# Edits to a Minibinder Against a Bacterial Peroxiredoxin

The target is a thioredoxin-dependent peroxiredoxin from bacteria, possibly a single domain of it, and the starting binder is a 65-residue minibinder.

Target sequence: MSLLQNGQIFPHLEVPGVGGGTISLPDDLAGSFGVVLFYRGSWCPYCNAQLAAYSRASDRFEKLGIKVVALSVDDEATSLALVDKHHLSFPVGHSADADKVAAATGAYTNTDPHHLQSTGFVLAPDARIMTAVYSSGAIGRLVAEDVAGLVEYAKSQS

Starting binder sequence: MTRKDVLILAAKNPEDVEPIDSPYSLEDFSPEDYDPVVYSLGGGRRAYVYFSDDESEVLRLEIVN

The predicted pose of the binder on its target:
Amino acid sequence: MSLLQNGQIFPHLEVPGVGGGTISLPDDLAGSFGVVLFYRGSWCPYCNAQLAAYSRASDRFEKLGIKVVALSVDDEATSLALVDKHHLSFPVGHSADADKVAAATGAYTNTDPHHLQSTGFVLAPDARIMTAVYSSGAIGRLVAEDVAGLVEYAKSQS
Amino acid sequence: MTRKDVLILAAKNPEDVEPIDSPYSLEDFSPEDYDPVVYSLGGGRRAYVYFSDDESEVLRLEIVN
Repeated sequence: MSLLQNGQIFPHLEVPGVGGGTISLPDDLAGSFGVVLFYRGSWCPYCNAQLAAYSRASDRFEKLGIKVVALSVDDEATSLALVDKHHLSFPVGHSADADKVAAATGAYTNTDPHHLQSTGFVLAPDARIMTAVYSSGAIGRLVAEDVAGLVEYAKSQS
Repeated sequence: MTRKDVLILAAKNPEDVEPIDSPYSLEDFSPEDYDPVVYSLGGGRRAYVYFSDDESEVLRLEIVN
């Protein structure tokens, strides 16, 4: 299983979205800076805090031209409850196949219970990976404030 | 070096990422006691980063091919 490389175009992934429809990556993010978040599940307090922080950052992200998508293995009802709990402002994918997502992206998984470990990607507007952050456990994740800082830094360079 | 510094460095200047020795000995360190955060550096390279509990400081950084 290989980690995704900086400069690589993010691989095609589809998952059903909370509220209906299909989330199609990277196409749904193309044209903007993108954030793709794999989270462990609604049971994880670190994931709850992370997703809430991205939602609170939504005005700043809009000004910076950053779109966010998050996804997990959680079923639709569980994922909808998380969206409602935190008033999440971005699309949330549900019912992801952890093994297929891991095969495509290099994300770590847990086998029992079966879920994705926390994984984050920052994408340029052309869908190329600017950086990828992989956690193998409960600690470590792509943080909204850090993404904002990275994009601000990238825009400041000629 | 903080978590944000590592993210920016890995994204913008991955060739400048260098190993960092811990101020504590990590040779007695059990992997179960500390989980690294892994950053892609391109070219098949990875940075395994061990942060302080508040993530304000990098305690150890290893480069893995």

All structures here are modelled, and every statement about better or worse binding reflects predicted interface quality that no experiment has tested.

## Round 1: R3K, I8F, V38E

Two edits fall on the binder's first helix. R3 lies against target V143 and forms a salt bridge with target D146, while I8 sits against L150 and Y153. The third, V38E, is on the first strand, where the backbone of V38 hydrogen-bonds with the backbone of target Y134. The triple variant is predicted to bind far worse than the starting design, which remains the current lead. The model no longer settles on a placement for the binder, so no new contacts can be read. R3K keeps its positive charge, so charge loss at position 3 cannot be the cause; the extra bulk of I8F is one possible reason.

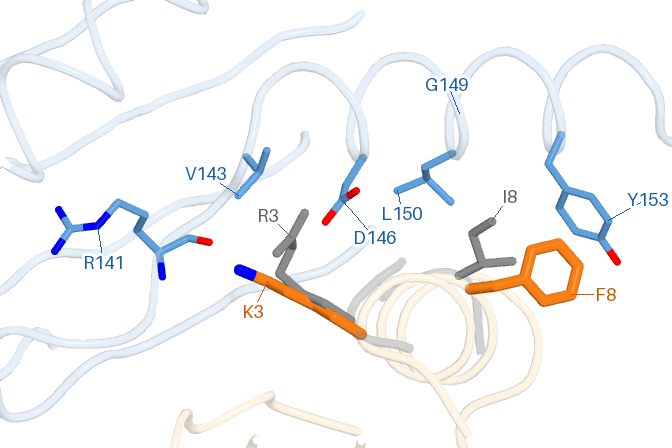
Close-up of I8F and R3K, with the old side chains gray, the new ones orange and the target residues, including V143, D146, L150 and Y153, blue; the variant is laid onto the earlier design's pose. Here and below, any dashes link polar atoms that lie close in one sampled model; some don't hold up in repeat predictions, and the text doesn't count them.

## Round 2: R3N, L41A, R46N

R3 is edited again, this time to a neutral residue. L41, on the first strand, only brushes target N6, and R46, on the second strand, rests against target L3. This variant ranks lower than the current lead, which stays in place. N3 holds no lasting contact with the target, A41 grazes Q5 and N6, and N46 grazes L3 and Q5. S40 picks up new contacts with N6 and A132, but A11 loses T131 and L150. A likely reason is that asparagine, shorter and uncharged, cannot replace arginine's salt bridge to D146.

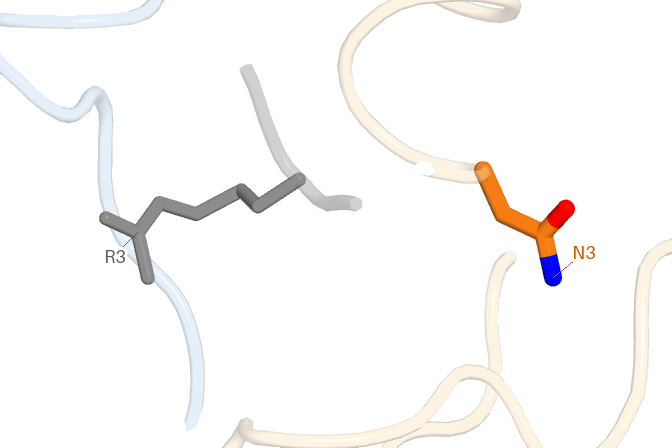
Close-up of R3N, with the old binder laid onto the new pose; no target residue is close enough to be drawn.

## Round 3: R3A, A11L, G44A

R3A removes nearly the whole side chain facing V143 and D146. A11, further along the helix, touches T131 and L150 of the target, and G44, in a loop, gives a backbone hydrogen bond to target Q5. The modelled interaction gets weaker, and the current lead is unchanged. L11 does reach more of the target: M130, L150, Y153 and A154. Yet A3 only grazes D146, A44 only grazes Q5, L7 loses L150, and A10 loses its backbone hydrogen bond to N6. The added nonpolar contact at position 11 probably does not make up for what is lost elsewhere, including the salt bridge.

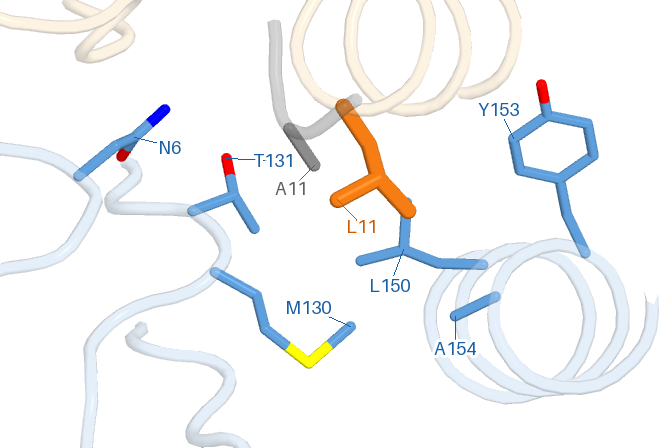
Close-up of A11L near target residues M130, T131, L150, Y153 and A154.

## Round 4: P14Y, S40H, G43L

P14, in the loop after the helix, brushes target N6. S40, on the first strand, is more deeply engaged: its side chain hydrogen-bonds to the backbone of L4, and its backbone bonds to N6 and to the backbone of A132. G43, in a loop, offers a backbone hydrogen bond to Q5. With all three edits, the design scores far below the current lead and is dropped. No reliable arrangement at the interface survives. All three new side chains are much larger than the old ones, and crowding is a plausible reason.

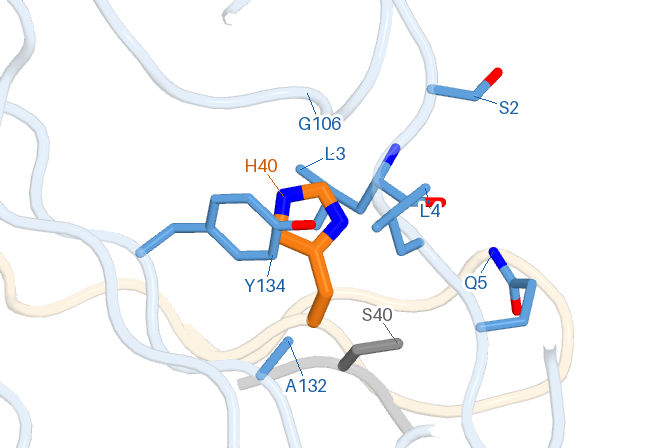
Close-up of S40H near target residues L3, L4, Q5, A132 and Y134, with the variant laid onto the earlier design's pose.

## Round 5: R3N, A10L, Y48F

R3N returns with different partners. A10, on the helix, makes a backbone hydrogen bond to target N6, and Y48, on the second strand, brushes target Y108. Predicted binding is heavily impaired, and the lead does not change. The model gives no dependable pose to inspect. Y48F removes only a hydroxyl group, so the larger suspects are the lost charge at position 3 and the bulk of leucine at position 10, where the helix backbone runs close to N6.

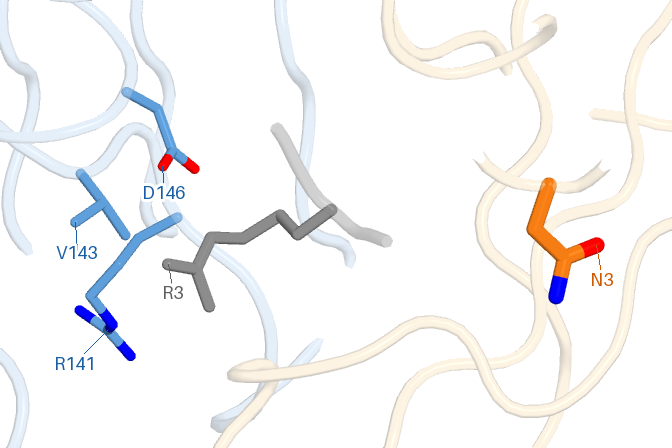
Close-up of R3N near target residues R141, V143 and D146, with the variant laid onto the earlier design's pose.

## Round 6: K4H, D35V, G42L

K4, on the helix, lies against target D146. D35, in a loop, brushes S136, G137 and A138, and G42, on the first strand, brushes Q5 and N6. The edited design ranks far lower, leaving the current lead as it was. Its contacts cannot be read with any confidence. Histidine is mostly uncharged at neutral pH, so it may be a poorer partner than lysine for acidic D146, though the other two edits could matter as much.

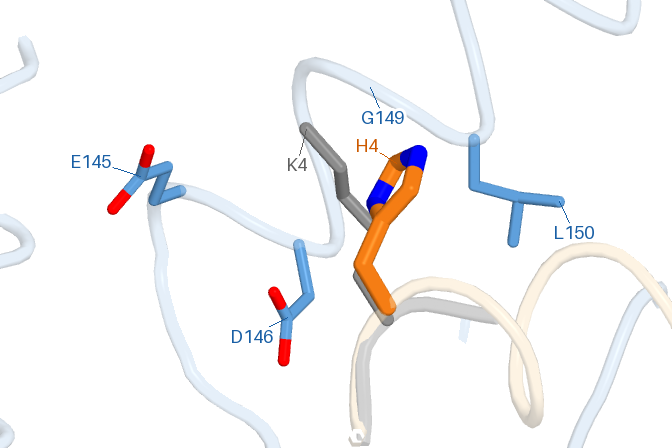
Close-up of K4H near target residues E145, D146, G149 and L150.

## Round 7: A10K, K12R, R46V

A10 again gives up its small side chain, here for a long, charged one. K12, on the same helix, rests against target Y153, and R46 covers target L3. Predicted binding drops sharply, and none of the edits is kept. The binder's position becomes too uncertain to compare contacts. K12R preserves charge and approximate length, so A10K, which puts a long side chain in a tight spot, is the likelier source of trouble.

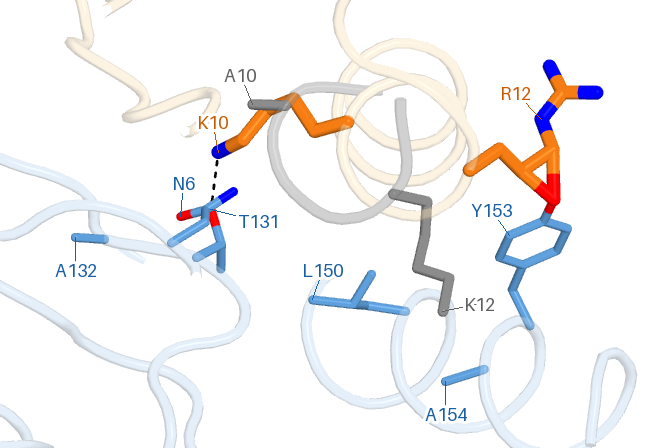
Close-up of A10K and K12R near target residues N6, T131, L150, Y153 and A154.

## Round 8: K4M, Y39P, Y48Q

K4M removes the positive charge beside D146. Y39, on the first strand, sits against target V133, and Y48 brushes Y108. The variant is predicted to bind much worse than the current lead, which carries on. No trustworthy interface is modelled. Proline lacks the backbone N–H that strand pairing uses, so Y39P probably disturbs the strand that lies along the target.

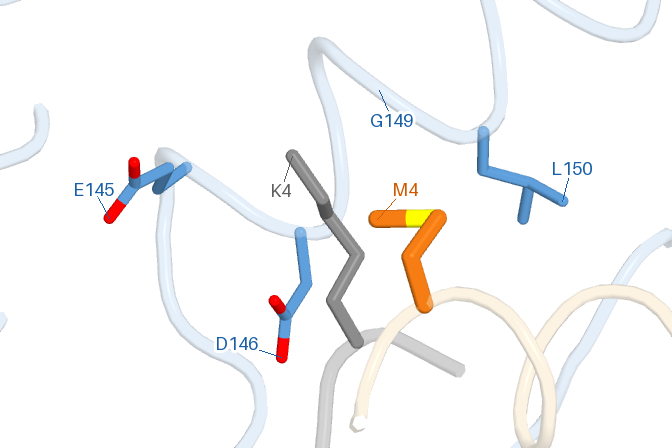
Close-up of K4M near target residues E145, D146, G149 and L150.

## Round 9: K12E, P14S, S40T

K12E reverses the charge of the residue resting on target Y153. P14S alters the loop residue near N6, and S40T changes the strand residue bonded to L4, N6 and A132. This combination is predicted to improve binding by a large margin, and it becomes the current lead with all three edits. E12 still lies against Y153 and now hydrogen-bonds to it, while S14 has no lasting contact. The T40 side chain hydrogen-bonds to N6 and to the backbone of A132, and it also rests on Y134. Its backbone bonds to N6, T131 and A132. A11 gains M130, though G44 loses its bond to Q5. Threonine keeps serine's hydroxyl and adds a methyl group, which may account for the fuller contact, but the gain cannot be assigned to one edit.

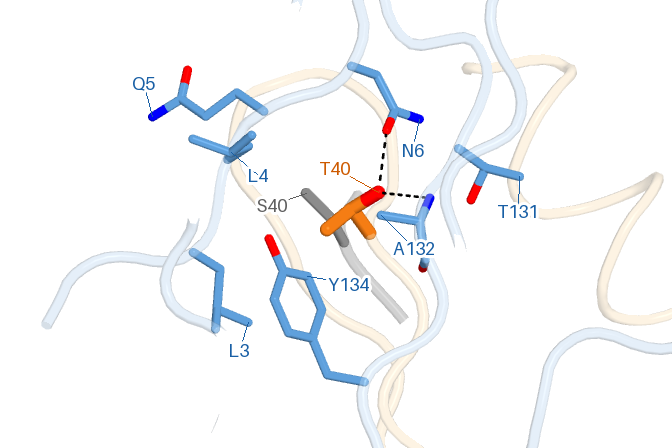
Close-up of S40T near target residues L4, N6, T131, A132 and Y134.

## Round 10: A10Q, E12V, N13Q

In the new lead, A10 keeps its backbone bond to N6, E12 contacts Y153 as described, and N13, in the loop, hydrogen-bonds to N6. Changing all three makes the predicted binding far worse, so the lead holds. Q10 hydrogen-bonds to T131, but V12 has no steady partner and Q13 merely skims N6, M130 and T131. R3 and K4 lose contact with D146, and L7 loses T131. Valine is probably too short to take over the contact with Y153.

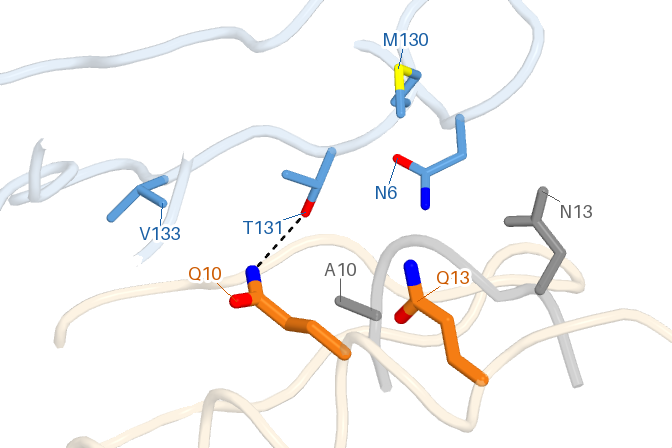
Close-up of A10Q and N13Q near target residues N6, M130, T131 and V133.

## Round 11: K4R, S14P, G43D

K4 now lies against E145 and D146, with a salt bridge to E145. S14 and G43 have no steady target contact, and S14P restores the starting residue. The trio ranks below the current lead and is not adopted. R4 touches D146 and G149 without the salt bridge to E145, while P14 and D43 remain without lasting contacts. V37 gains G140, and R3 no longer rests on D146, though its salt bridge is not listed as lost. These small shifts do not clearly explain the result.

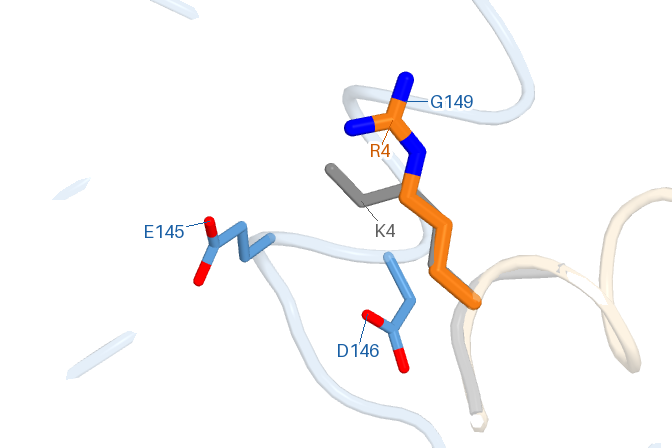
Close-up of K4R near target residues E145, D146 and G149.

## Round 12: R3V, A11R, E12D

R3 contacts V143 and D146, including the salt bridge. A11 nestles against M130, T131 and L150, and E12 both touches and hydrogen-bonds to Y153. The edited design scores far below the lead, which is retained. D12 keeps both kinds of contact with Y153, so that edit looks less suspect. V3 only skims D146, R11 only skims M130 and L150, L7 loses L142 and D146, and A10 loses its bond to N6. A large charged side chain probably suits this tight, largely nonpolar spot at position 11 poorly.

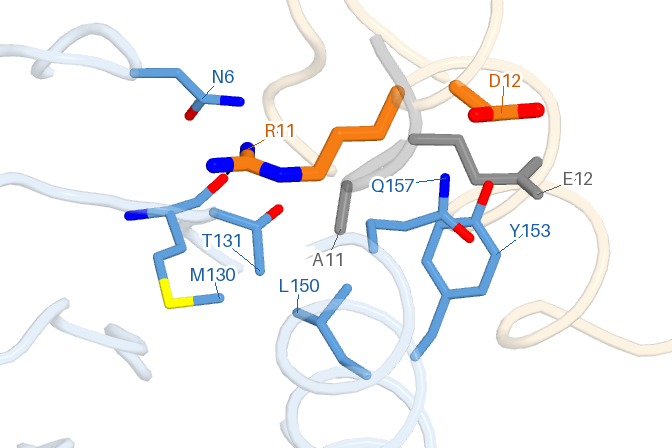
Close-up of A11R and E12D near target residues M130, T131, L150 and Y153, with the old binder laid onto the new pose.

## Round 13: L7K, I8E, A10G

L7 is the helix's broadest contact, meeting T131, L142, D146, V147 and L150. I8 lies beside it against L150 and Y153, and A10 bonds to N6 through its backbone. Together the edits are predicted to impair binding severely, and the lead is untouched. The model offers no firm placement. L7K and I8E put charges where the target presents mostly nonpolar surface, a likely reason for the loss.

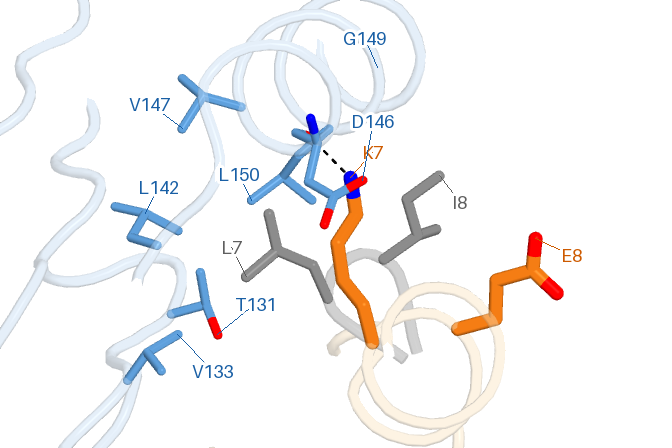
Close-up of L7K and I8E near target residues T131, L142, D146, V147 and L150.

## Round 14: L7K, V37R, L41Q

L7K is tried with two strand edits. V37 brushes V133, Y134 and G140, and L41 brushes N6. Again the variant ranks far lower, and the current lead stays. Its pose is too unsure for contacts to be assigned. All three edits replace nonpolar side chains with polar or charged ones, and L7K, at the most extensive contact, is the strongest suspect.

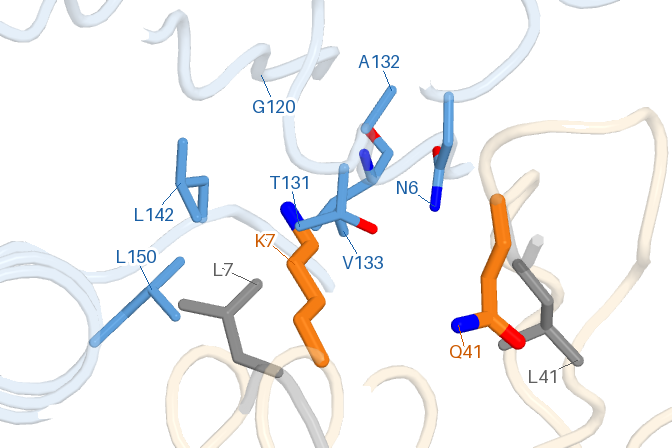
Close-up of L7K and L41Q near target residues N6, T131, L142 and L150, with the variant laid onto the earlier design's pose.

## Round 15: R3Y, K4I, E55D

R3 and K4 are the binder's two positive charges beside acidic D146 and E145, and each forms a salt bridge there. E55, in a loop near the end of the chain, brushes I139 and G140. The modelled interaction becomes much weaker, and the edits are discarded. The interface cannot be resolved confidently. Losing both positive charges beside an acidic patch is a reasonable explanation.

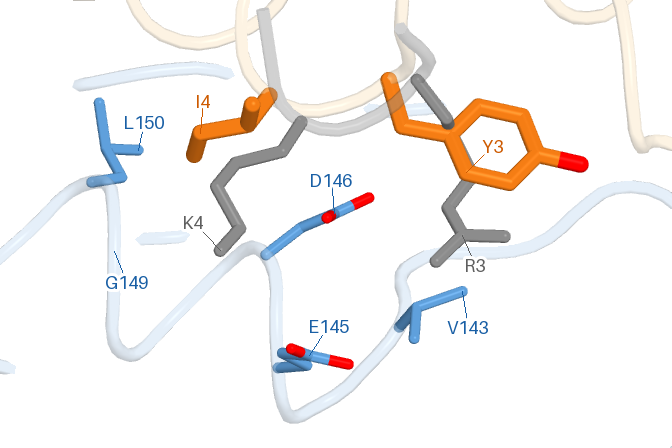
Close-up of K4I and R3Y near target residues V143, E145, D146, G149 and L150.

## Round 16: L7V, A10L, E12K

L7V trims the helix's broadest contact, A10L adds bulk beside N6, and E12K brings back the starting lysine at Y153. This version is predicted to bind far worse, so the lead is kept. V7 touches only D146 and G149, L10 skims T131 and L150, and K12 rests on Y153 without a hydrogen bond. S14 gains bonds to N6 and M130, but R3 loses V143, K4 loses D146 and I8 loses L150. Valine is probably too short to span the surface that leucine covers.

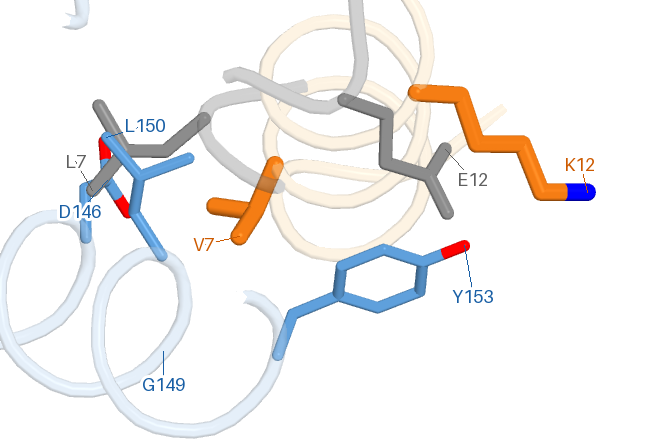
Close-up of L7V and E12K near target residues D146, G149, L150 and Y153, with the old binder laid onto the new pose.

## Round 17: K4R, E12M, E55M

K4 holds E145 and D146, E12 holds Y153, and E55 brushes I139 and G140. With these edits the design ranks higher than the current lead, a plain gain, and replaces it. M12 now spans L150, Y153 and A154, and M55 rests firmly on I139. R4 lies against D146 but gives up the salt bridge to E145, as in round 11. Methionine's long nonpolar side chain suits the surfaces at both positions, a likely reason for the gain, though the edits are not separated.

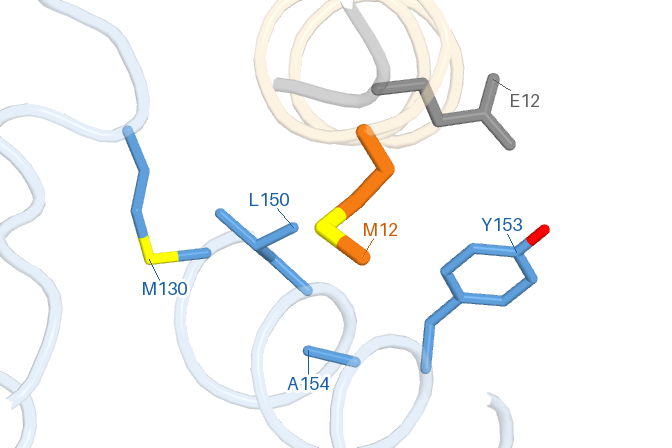
Close-up of E12M near target residues M130, L150, Y153 and A154.

## Round 18: I8V, Y39S, R46Q

I8 sits against L150 and Y153, Y39 against V133, and R46 against L3. Altering all three is predicted to bind far worse, and the lead stands. No secure pose remains to show new contacts. Each edit trims a side chain that lies against the target, so lost contact area is a plausible reason.

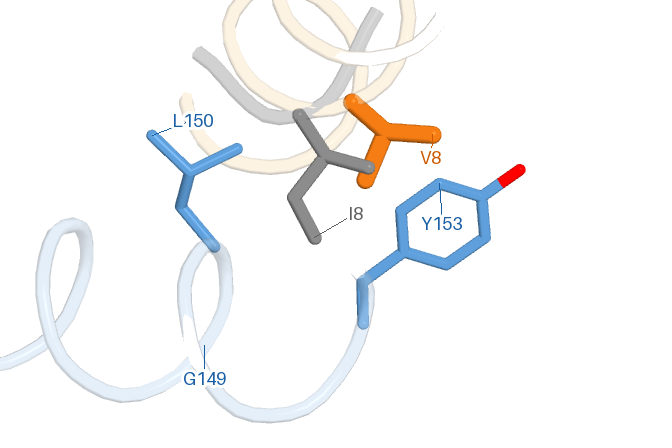
Close-up of I8V near target residues G149, L150 and Y153.

## Final Design

The best design is the one from round 17, predicted to bind far better than the starting binder. It differs by K4R, K12M, P14S, S40T and E55M.

Final binder sequence: MTRRDVLILAAMNSEDVEPIDSPYSLEDFSPEDYDPVVYTLGGGRRAYVYFSDDMSEVLRLEIVN

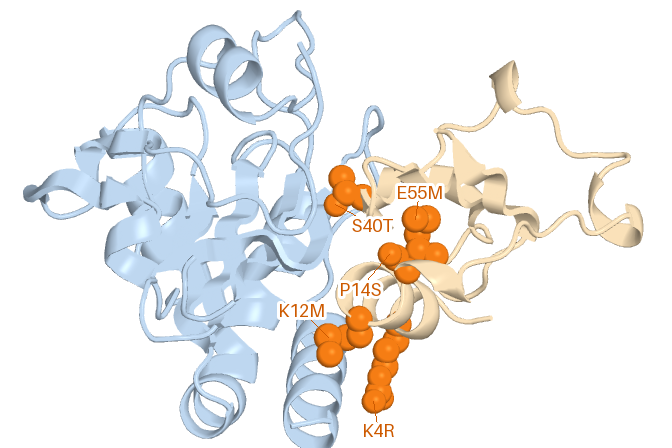
The whole final complex, with the target pale blue, the binder pale orange and the side chains that differ from the start shown as orange spheres.

## What This Target Wants From a Binder

The predictions favor a helix with a nonpolar face and a positively charged end. L7 and I8 cover T131, L142, V147, L150 and Y153, and every replacement tried there, whether charged, shorter or bulkier, falls in a losing round. Position 12 favors reach: methionine appears in the best design and glutamate in an earlier gain, while short valine loses.

Near D146, arginine at position 3 is the safest choice, since all its replacements sit in losing designs. Even lysine does, though in company that may be to blame. Position 4 favors a positive charge; arginine there appears in both a losing and a winning round, so its own effect is unsettled.

Small residues are favored where the helix runs close to the target. Alanine at position 10 outlasts glycine, leucine, lysine and glutamine, and alanine at position 11 outlasts leucine and arginine, but never in single-edit tests.

On the first strand, threonine at position 40 is favored for combining hydrogen bonds to N6 and A132 with contact to Y134; bulky histidine is not. Y39 is best left against V133, with proline avoided. At the edges, R46 over L3 is worth keeping, and a nonpolar residue at position 55 suits I139.

The main things to avoid are charges in the nonpolar patch, bulk at tight positions, and loss of positive charge beside D146. Because edits always came in threes, these remain predicted preferences, not isolated effects.